# A Minibinder Against a SnoaL-like Domain

The starting design is a 69-residue minibinder that lays a helix and a strand against a SnoaL-like domain-containing protein from Gammaproteobacteria. All structures here are predicted, and the binding outcomes are computed from them rather than measured.

Target sequence: MDDLPTLIRRLTDLEAIRDLVRRYAHYVWQGQALNAVDLFAVDGLMDMGPDGVIKGRQNLRAIYAEKVGGDLLLHPFVHNHVIDYGPDDCGDVVEAAGTCYLDLRCVRDGQSLMGSGYYQDVYVREQGVWKFRSRKLNMCYLAKPVDGWL

Starting design: SEAEAVARVSEKLQRAKDAGASLFDYLDLFFDFLKENPSDESYVIVFEPDEITLLNSEQIAEAREAARQ

The two are predicted to dock like this:
Amino acid sequence: MDDLPTLIRRLTDLEAIRDLVRRYAHYVWQGQALNAVDLFAVDGLMDMGPDGVIKGRQNLRAIYAEKVGGDLLLHPFVHNHVIDYGPDDCGDVVEAAGTCYLDLRCVRDGQSLMGSGYYQDVYVREQGVWKFRSRKLNMCYLAKPVDGWL
Amino acid sequence: SEAEAVARVSEKLQRAKDAGASLFDYLDLFFDFLKENPSDESYVIVFEPDEITLLNSEQIAEAREAARQ
């Protein structure tokens, strides 16, 4: 059995990683593009397609500032967050991986879309703060319903 | 016609996927289609490993009927 300080550190790390994906969804919901990007490590990346990889926090700022918070409303809901610990020694976790499921609602020009997908994430501790090293978005579908909710 | 518009957008979606499009590009294409083709119709984009397709209600119904065999 690990000693109490080690156990507390592990629980704190898990909660920080869970909060990371919630804060990303929160900032996207609020149109706060730069706050969402700051959740990435400096060399972090977002993969939205085979050649659509955005590498680095600086490039992410440019794309997100253009795409998030304009006339497109993005309302993500995140669920079923599975966290797998990465390699560690002596209970000092410095890297983790996870799958975070996504329910997405989008609105533009009075039209509403709903979608489902999931993120494949890698998390790292950058100067004591948990950040995204990478997120890979896998969309399964996007739908415009006749009467609203699917 | 709507059938022509659906086919055209499916071709645009496929070209975008082949070029490594992001979610934002797919959203732009879908919302632009909806703006140009106002309707009470239901639509869905289906993402498959090699293919992306926009379907209308009739095409969804046809796909469901074929799958019952």
């Amino acid at each position: 059995m690990d000693d109490l300080p080690t156990l507390i550190r592990r629980l704190t790390d898990l909660e920080a990683i869970r909060d990371l994906v919630r804060r990303y969804a929160h900032y996207v919901w609020q149109g706060q593009a730069l706050n969402a990007v700051d959740l990435f490590a400096v060399d972090g990346l977002m993969d939205m397609g085979p050649d659509g990889v955005i590498k680095g926090r600086q490039n992410l700022r440019a794309i997100y500032a253009e795409k998030v918070g304009g006339d497109l409303l993005l309302h993500p809901f995140v669920h079923n967050h599975v966290i797998d610990y990465g390699p560690d020694d002596c209970g000092d976790v410095v890297e983790a991986a996870g799958t975070c499921y996504l329910d997405l609602r989008c609105v533009r020009d009075g039209q509403s879309l709903m979608g489902s997908g999931y993120y494949q994430d890698v998390y790292v501790r950058e100067q004591g703060v948990w950040k995204f090293r990478s997120r890979k978005l896998n969309m399964c579908y996007l739908a415009k319903p006749v009467d609203g909710w699917l | 016609s709507e059938a022509e518009a659906v086919a055209r957008v499916s071709e645009k979606l496929q070209r975008a996927k082949d070029a490594g499009a992001s979610l934002f590009d797919y959203l732009d294409l879908f919302f632009d289609f909806l703006k140009e083709n106002p309707s009470d119709e239901s639509y869905v984009i289906v993402f498959e490993p090699d293919e992306i397709t926009l379907l209308n209600s009739e095409q969804i119904a046809e796909a469901r009927e074929a799958a019952r065999q």

The binder's second helix presents Leu23, Phe24, Leu27, Phe30 and Phe31 to a largely hydrophobic target surface that includes Met48, Leu113, Leu137 and Leu142. On the same helix, Asp28 forms salt bridges with target Lys67 and Arg108, and Asp32 also pairs with Arg108. The binder's first strand joins the target backbone to backbone, with Tyr43, Ile45 and Phe47 hydrogen-bonded to target Lys144, Leu142 and Cys140, respectively.

Each design is compared with its parent, the best design up to that point.

## S22E

With S22E, the predicted hold of the binder on the target is unchanged. Serine and glutamate in this loop both rest against target Met48. Nearby, binder Asp25 gains a salt bridge to target Lys67 and binder Phe24 trades target Met48 for Leu74, without evident net benefit.

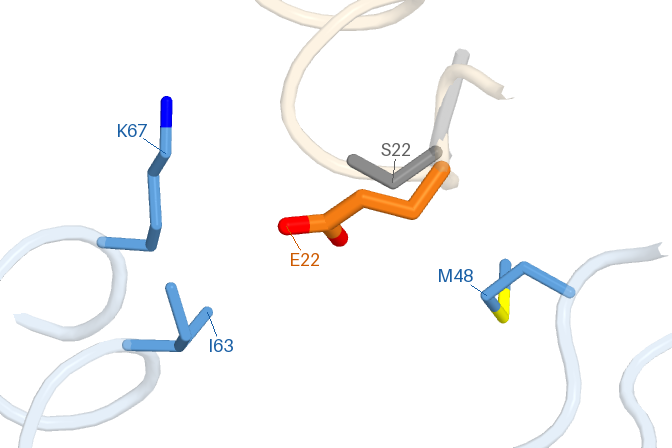
S22E beside target Met48, Ile63 and Lys67, with the old side chain gray, the new one orange and target residues blue. Here and below, any dashes link polar atoms that lie close in one sampled model; the text goes by what most predictions agree on, which may be fewer bonds.

## A19L

For the A19L variant, modelled binding persists unchanged. This first-helix position only grazes target Asp51 with either side chain, so the added hydrophobic surface appears to find no partner.

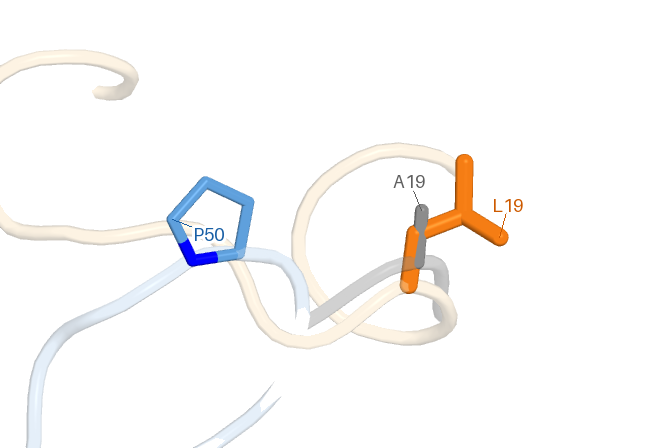
A19L shown with target Pro50.

## L27Y

The predicted affinity of the L27Y variant, set against the parent, comes out behind. In the second helix, leucine contacts target Cys106 and Leu142. Tyrosine keeps Leu142, gives up Cys106 and reaches Leu72, Leu74 and Leu104. Wider contact need not mean a better fit: a bulky ring with a polar hydroxyl may sit poorly among leucines.

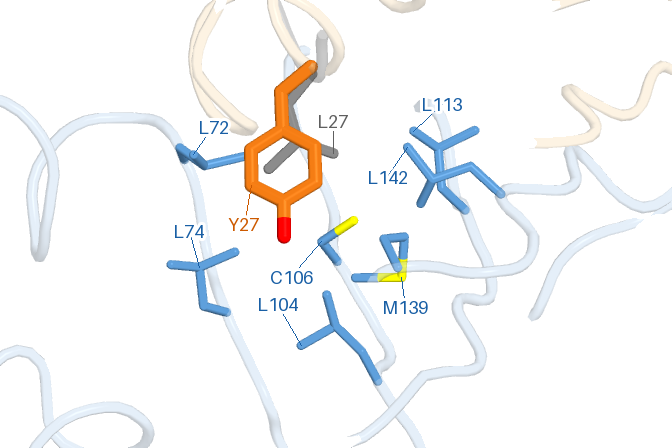
L27Y among target Leu72, Leu74, Leu104, Cys106 and Leu142.

## D32E

With D32E, the binder's computed hold stays about the same. Aspartate on the second helix pairs with target Arg108, whereas the longer glutamate finds no lasting partner. That salt bridge seems dispensable, perhaps because binder Asp28 also engages the arginine.

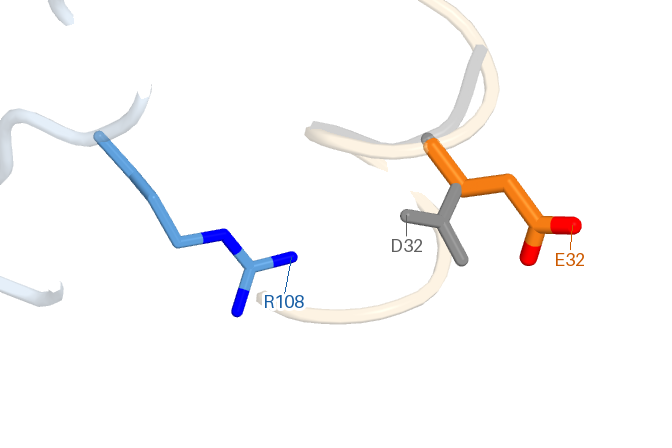
D32E shown with target Arg108.

## F30Y

For the F30Y variant, binding is predicted to deteriorate. The parent's phenylalanine, on the second helix, lies against target Leu113, Leu142 and Ala143. The variant cannot be placed reliably on the target, so its contacts are unknown. The cost of burying a hydroxyl in this nonpolar patch is one possible cause.

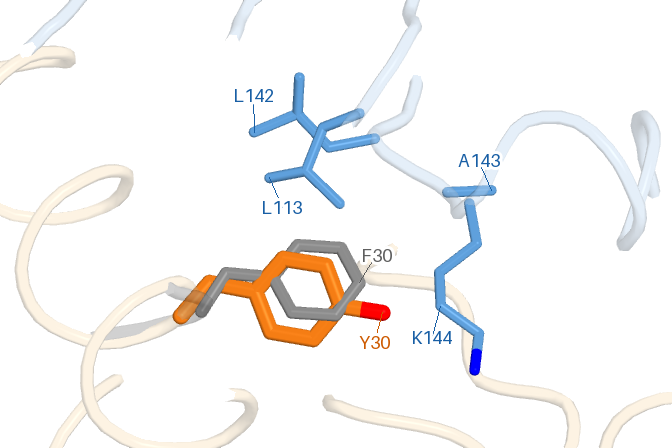
F30Y with target Leu113, Leu142, Ala143 and Lys144.

## F47L

The computed affinity of the F47L variant comes out even with the parent's. Leucine preserves the strand's backbone hydrogen bond to target Cys140 and its contacts from Met139 through Leu142. Although some helix contacts shift, including loss of the bridge from binder Asp28 to target Lys67, an aromatic ring appears unnecessary here.

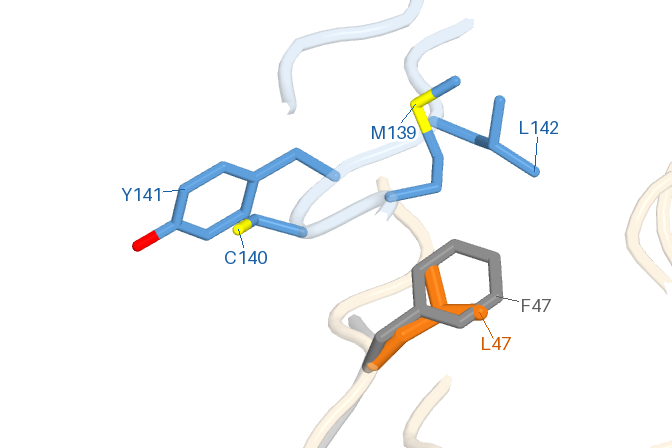
F47L against target Met139, Cys140, Tyr141 and Leu142.

## Y26W

With Y26W, the modelled hold on the target is unchanged. Tyrosine at this second-helix position has no consistent target contact, and even the larger tryptophan only brushes target Leu142, probably burying too little to matter.

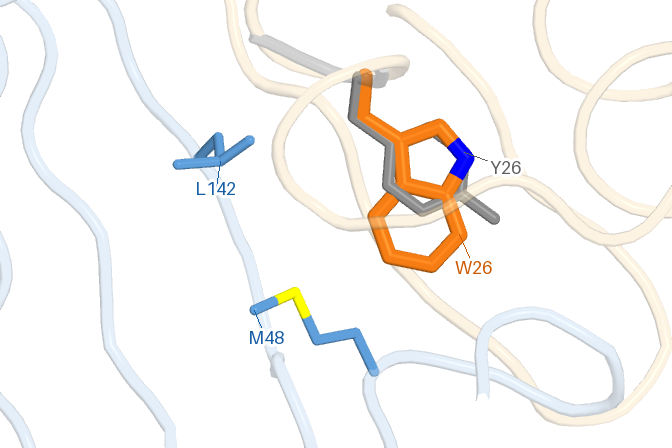
Y26W with target Met48 and Leu142.

## I45V

For the I45V variant, binding is expected to remain as it was. Both residues hydrogen-bond to target Leu142 through the backbone. Both are also beta-branched and well suited to a strand, which may explain the tolerance.

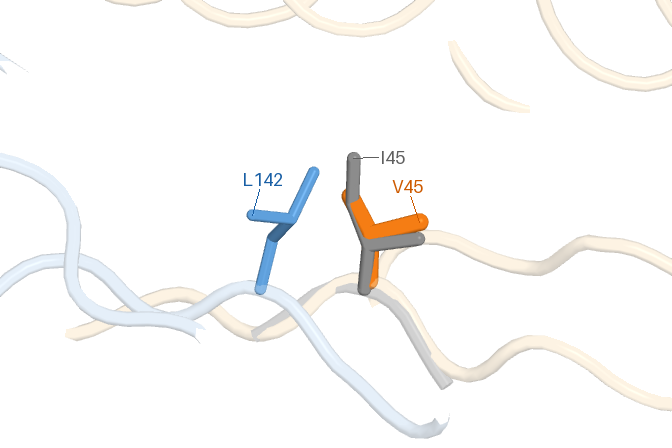
I45V beside target Leu142.

## F30V

Set against the parent, the F30V variant comes out even in predicted affinity. Valine retains target Leu113 but no longer reaches Leu142 or Ala143. Meanwhile binder Leu34 meets target Leu113, and binder Ile45 meets target Leu142. These neighbors may compensate for a smaller nonpolar residue, at a position where tyrosine fares poorly.

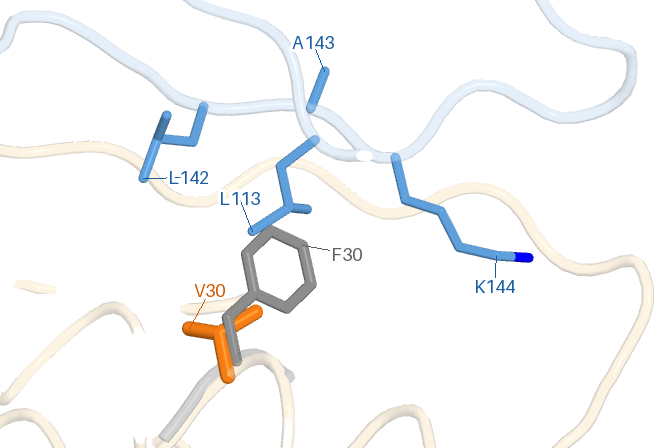
F30V with target Leu113, Leu142 and Ala143.

## L34F

With L34F, the binder's predicted hold loosens. Late in the second helix, phenylalanine keeps leucine's contacts with target Gln111 and Lys144 and adds Leu113, while binder Lys35 gains a salt bridge to target Asp109. These gains do not explain the decline, though the rigid ring may be harder to accommodate.

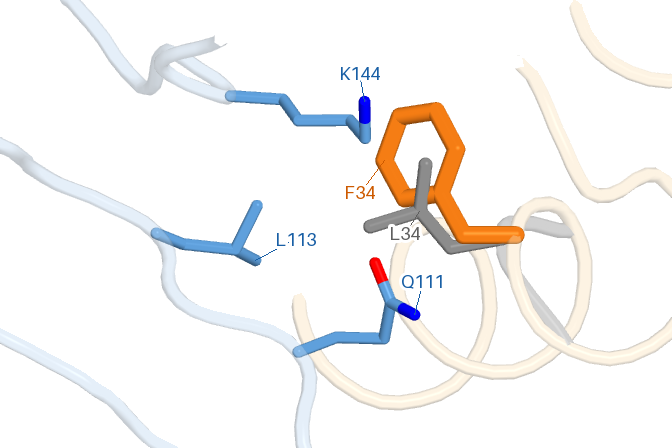
L34F with target Gln111, Leu113 and Lys144.

## K35R

For the K35R variant, computed binding persists unchanged. Lysine on the second helix only skims target Asp109, and arginine makes no stable contact, so little seems to be at stake. The starting design is still the parent.

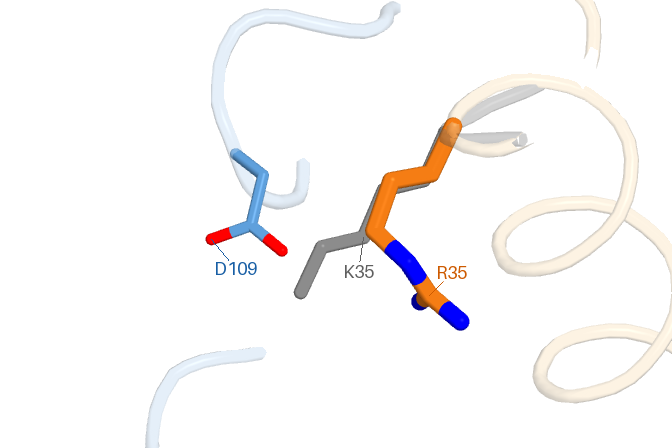
K35R shown with target Asp109.

## L23F and F24W

The predicted affinity of the variant combining L23F and F24W comes out ahead of the parent's. Early in the second helix, Leu23 contacts only target Leu137. Phe23 also reaches Leu104, Met139 and Leu142, and forms a backbone hydrogen bond with target Met48. Trp24 keeps target Met48 and Lys67 while exchanging Ile63 and Val68 for Leu74.

Elsewhere, binder Gly20 gains a backbone hydrogen bond to target Asp51, and binder Asp28 loses its bridge to target Lys67. The larger rings plausibly fill the hydrophobic surface better, but neither substitution can be credited alone. Both are carried forward.

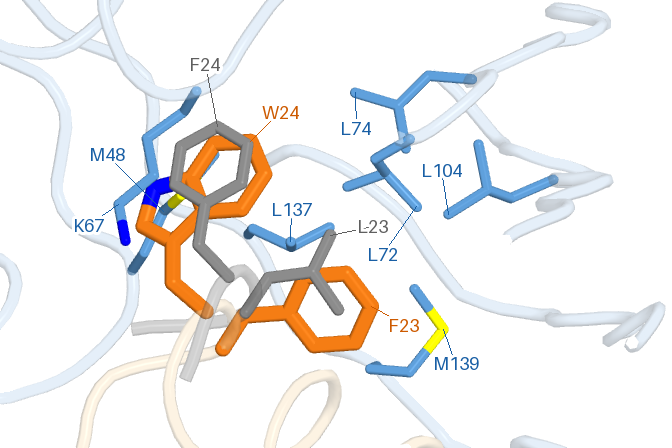
L23F and F24W with target Met48, Lys67, Leu74, Leu104, Leu137 and Met139.

## F31Y

With F31Y, the modelled hold on the target tightens. This second-helix ring stays against target Arg108, Gln111 and Leu113, loses contact with Cys106, and now hydrogen-bonds to the backbone of Arg108 and Gln111. A hydroxyl sheds water on entering an interface, and these partners probably repay that cost. This design becomes the parent.

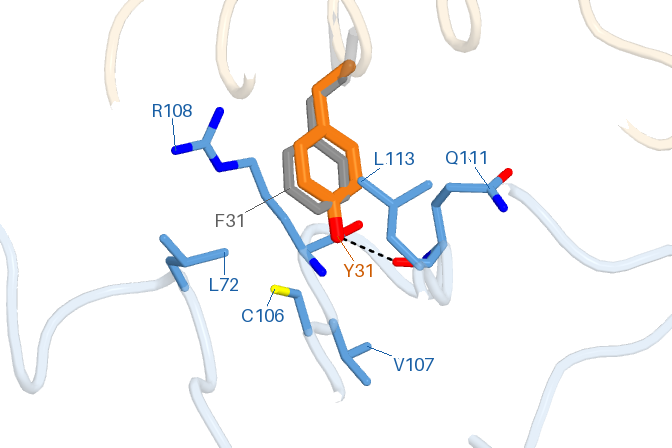
F31Y with target Leu72, Cys106, Arg108, Gln111 and Leu113.

## F47Y

For the F47Y variant, predicted binding deteriorates. Tyrosine maintains the strand's backbone bond to target Cys140 and contacts from Met139 through Tyr141, but loses Leu142. Since leucine at this position keeps that contact and is tolerated in the starting design, the hydroxyl may be disturbing a nonpolar fit.

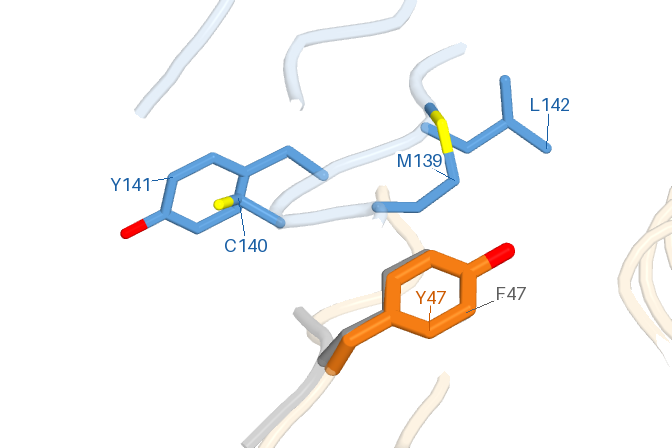
F47Y against target Met139, Cys140, Tyr141 and Leu142.

## V9F

The computed affinity of the V9F variant, set against the parent, comes out ahead. Neither residue at this first-helix position makes sustained contact with the target, so the interface offers no explanation. An effect on the binder's own packing is conceivable. V9F is carried forward.

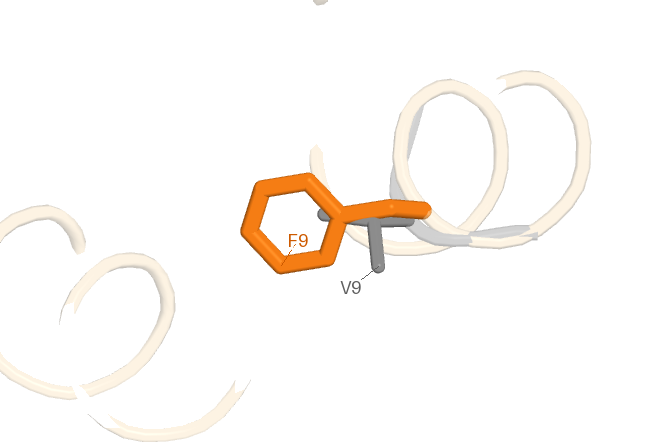
V9F in the binder, with no target residue close enough to draw.

## A19R

With A19R, the expected hold on the target is unchanged. Arginine could in principle pair with target Asp51, but like alanine it makes only glancing contact from the first helix, and no salt bridge forms.

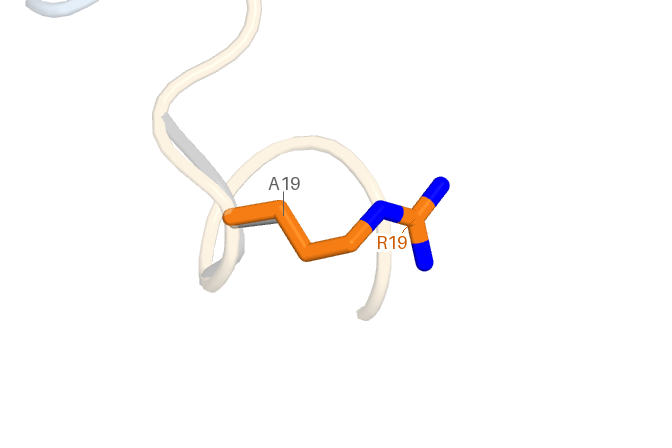
A19R in the binder, with no target residue near enough to show.

## A19H

For the A19H variant, modelled binding stays level. Histidine likewise just grazes target Asp51, and binder Asp25 comes near that like-charged residue without apparent penalty. Position 19 seems indifferent to the side chains tried.

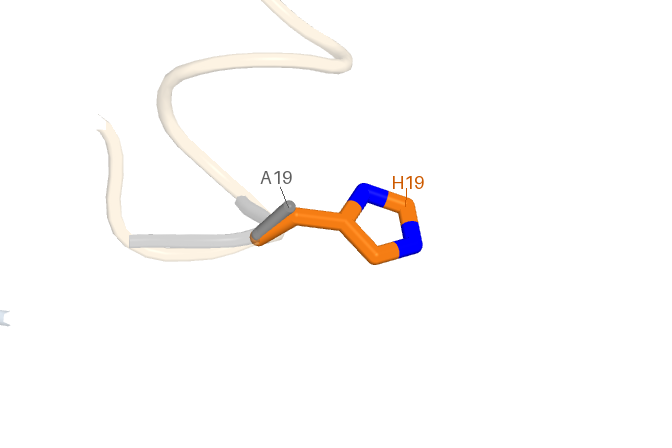
A19H in the binder, with no target residue within drawing range.

## F23W and E41Q

The predicted affinity of the variant bearing F23W and E41Q comes out even with the parent's. Trp23 touches the same hydrophobic target residues as Phe23 and keeps the backbone bond to target Met48. In the loop before the strand, Gln41 preserves the backbone hydrogen bond to target Lys144. Neither adds a partner, which may explain the result, and neither is retained.

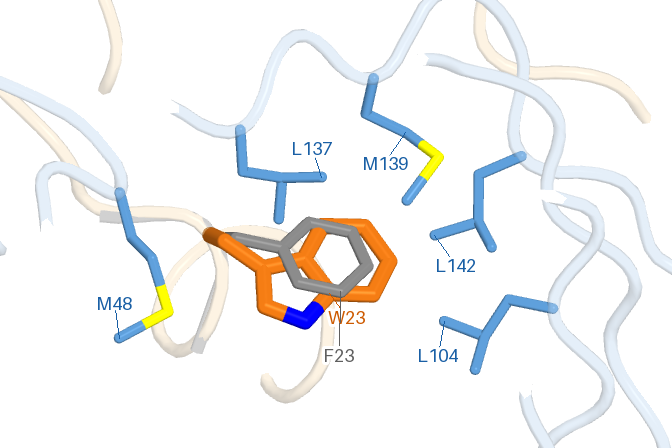
F23W with target Met48, Leu104, Leu137, Met139 and Leu142.

## The resulting design and what the target favors

The best design overall carries V9F, L23F, F24W and F31Y, and is predicted to bind far better than the starting design.

Final design: SEAEAVARFSEKLQRAKDAGASFWDYLDLFYDFLKENPSDESYVIVFEPDEITLLNSEQIAEAREAARQ

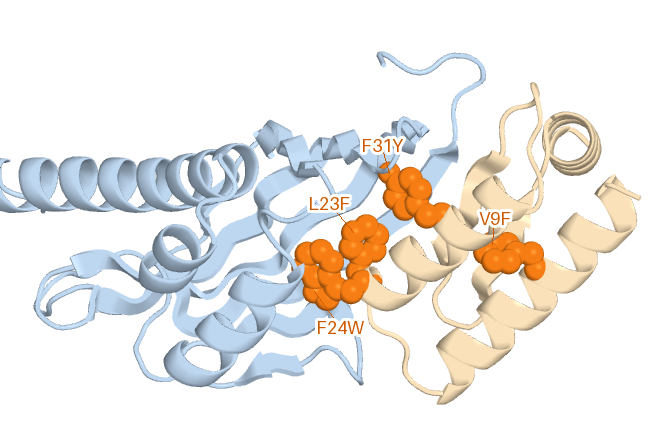
The final complex, with the target pale blue, the binder pale orange and side chains that differ from the start as orange spheres.

The predictions favor a hydrophobic helix beside a strand whose positions 43, 45 and 47 pair with the target backbone from Cys140 to Lys144. On the helix, they favor large aromatics together at binder positions 23 and 24, covering target Met48 and the neighboring leucines, and tyrosine at 31, where the target backbone offers hydrogen bonds. Phenylalanine at binder position 9 also helps, for reasons the contacts leave open.

Binder positions 27, 30 and 47 do best with nonpolar side chains: leucine at 27, phenylalanine or valine at 30, and phenylalanine or leucine at 47. The predictions disfavor tyrosine at all three, as well as phenylalanine in place of Leu34. Substitutions tried at peripheral positions 19, 22, 26, 32 and 35 make little difference. Added bulk or polarity appears useful at this interface only where the target supplies matching space or a bonding partner.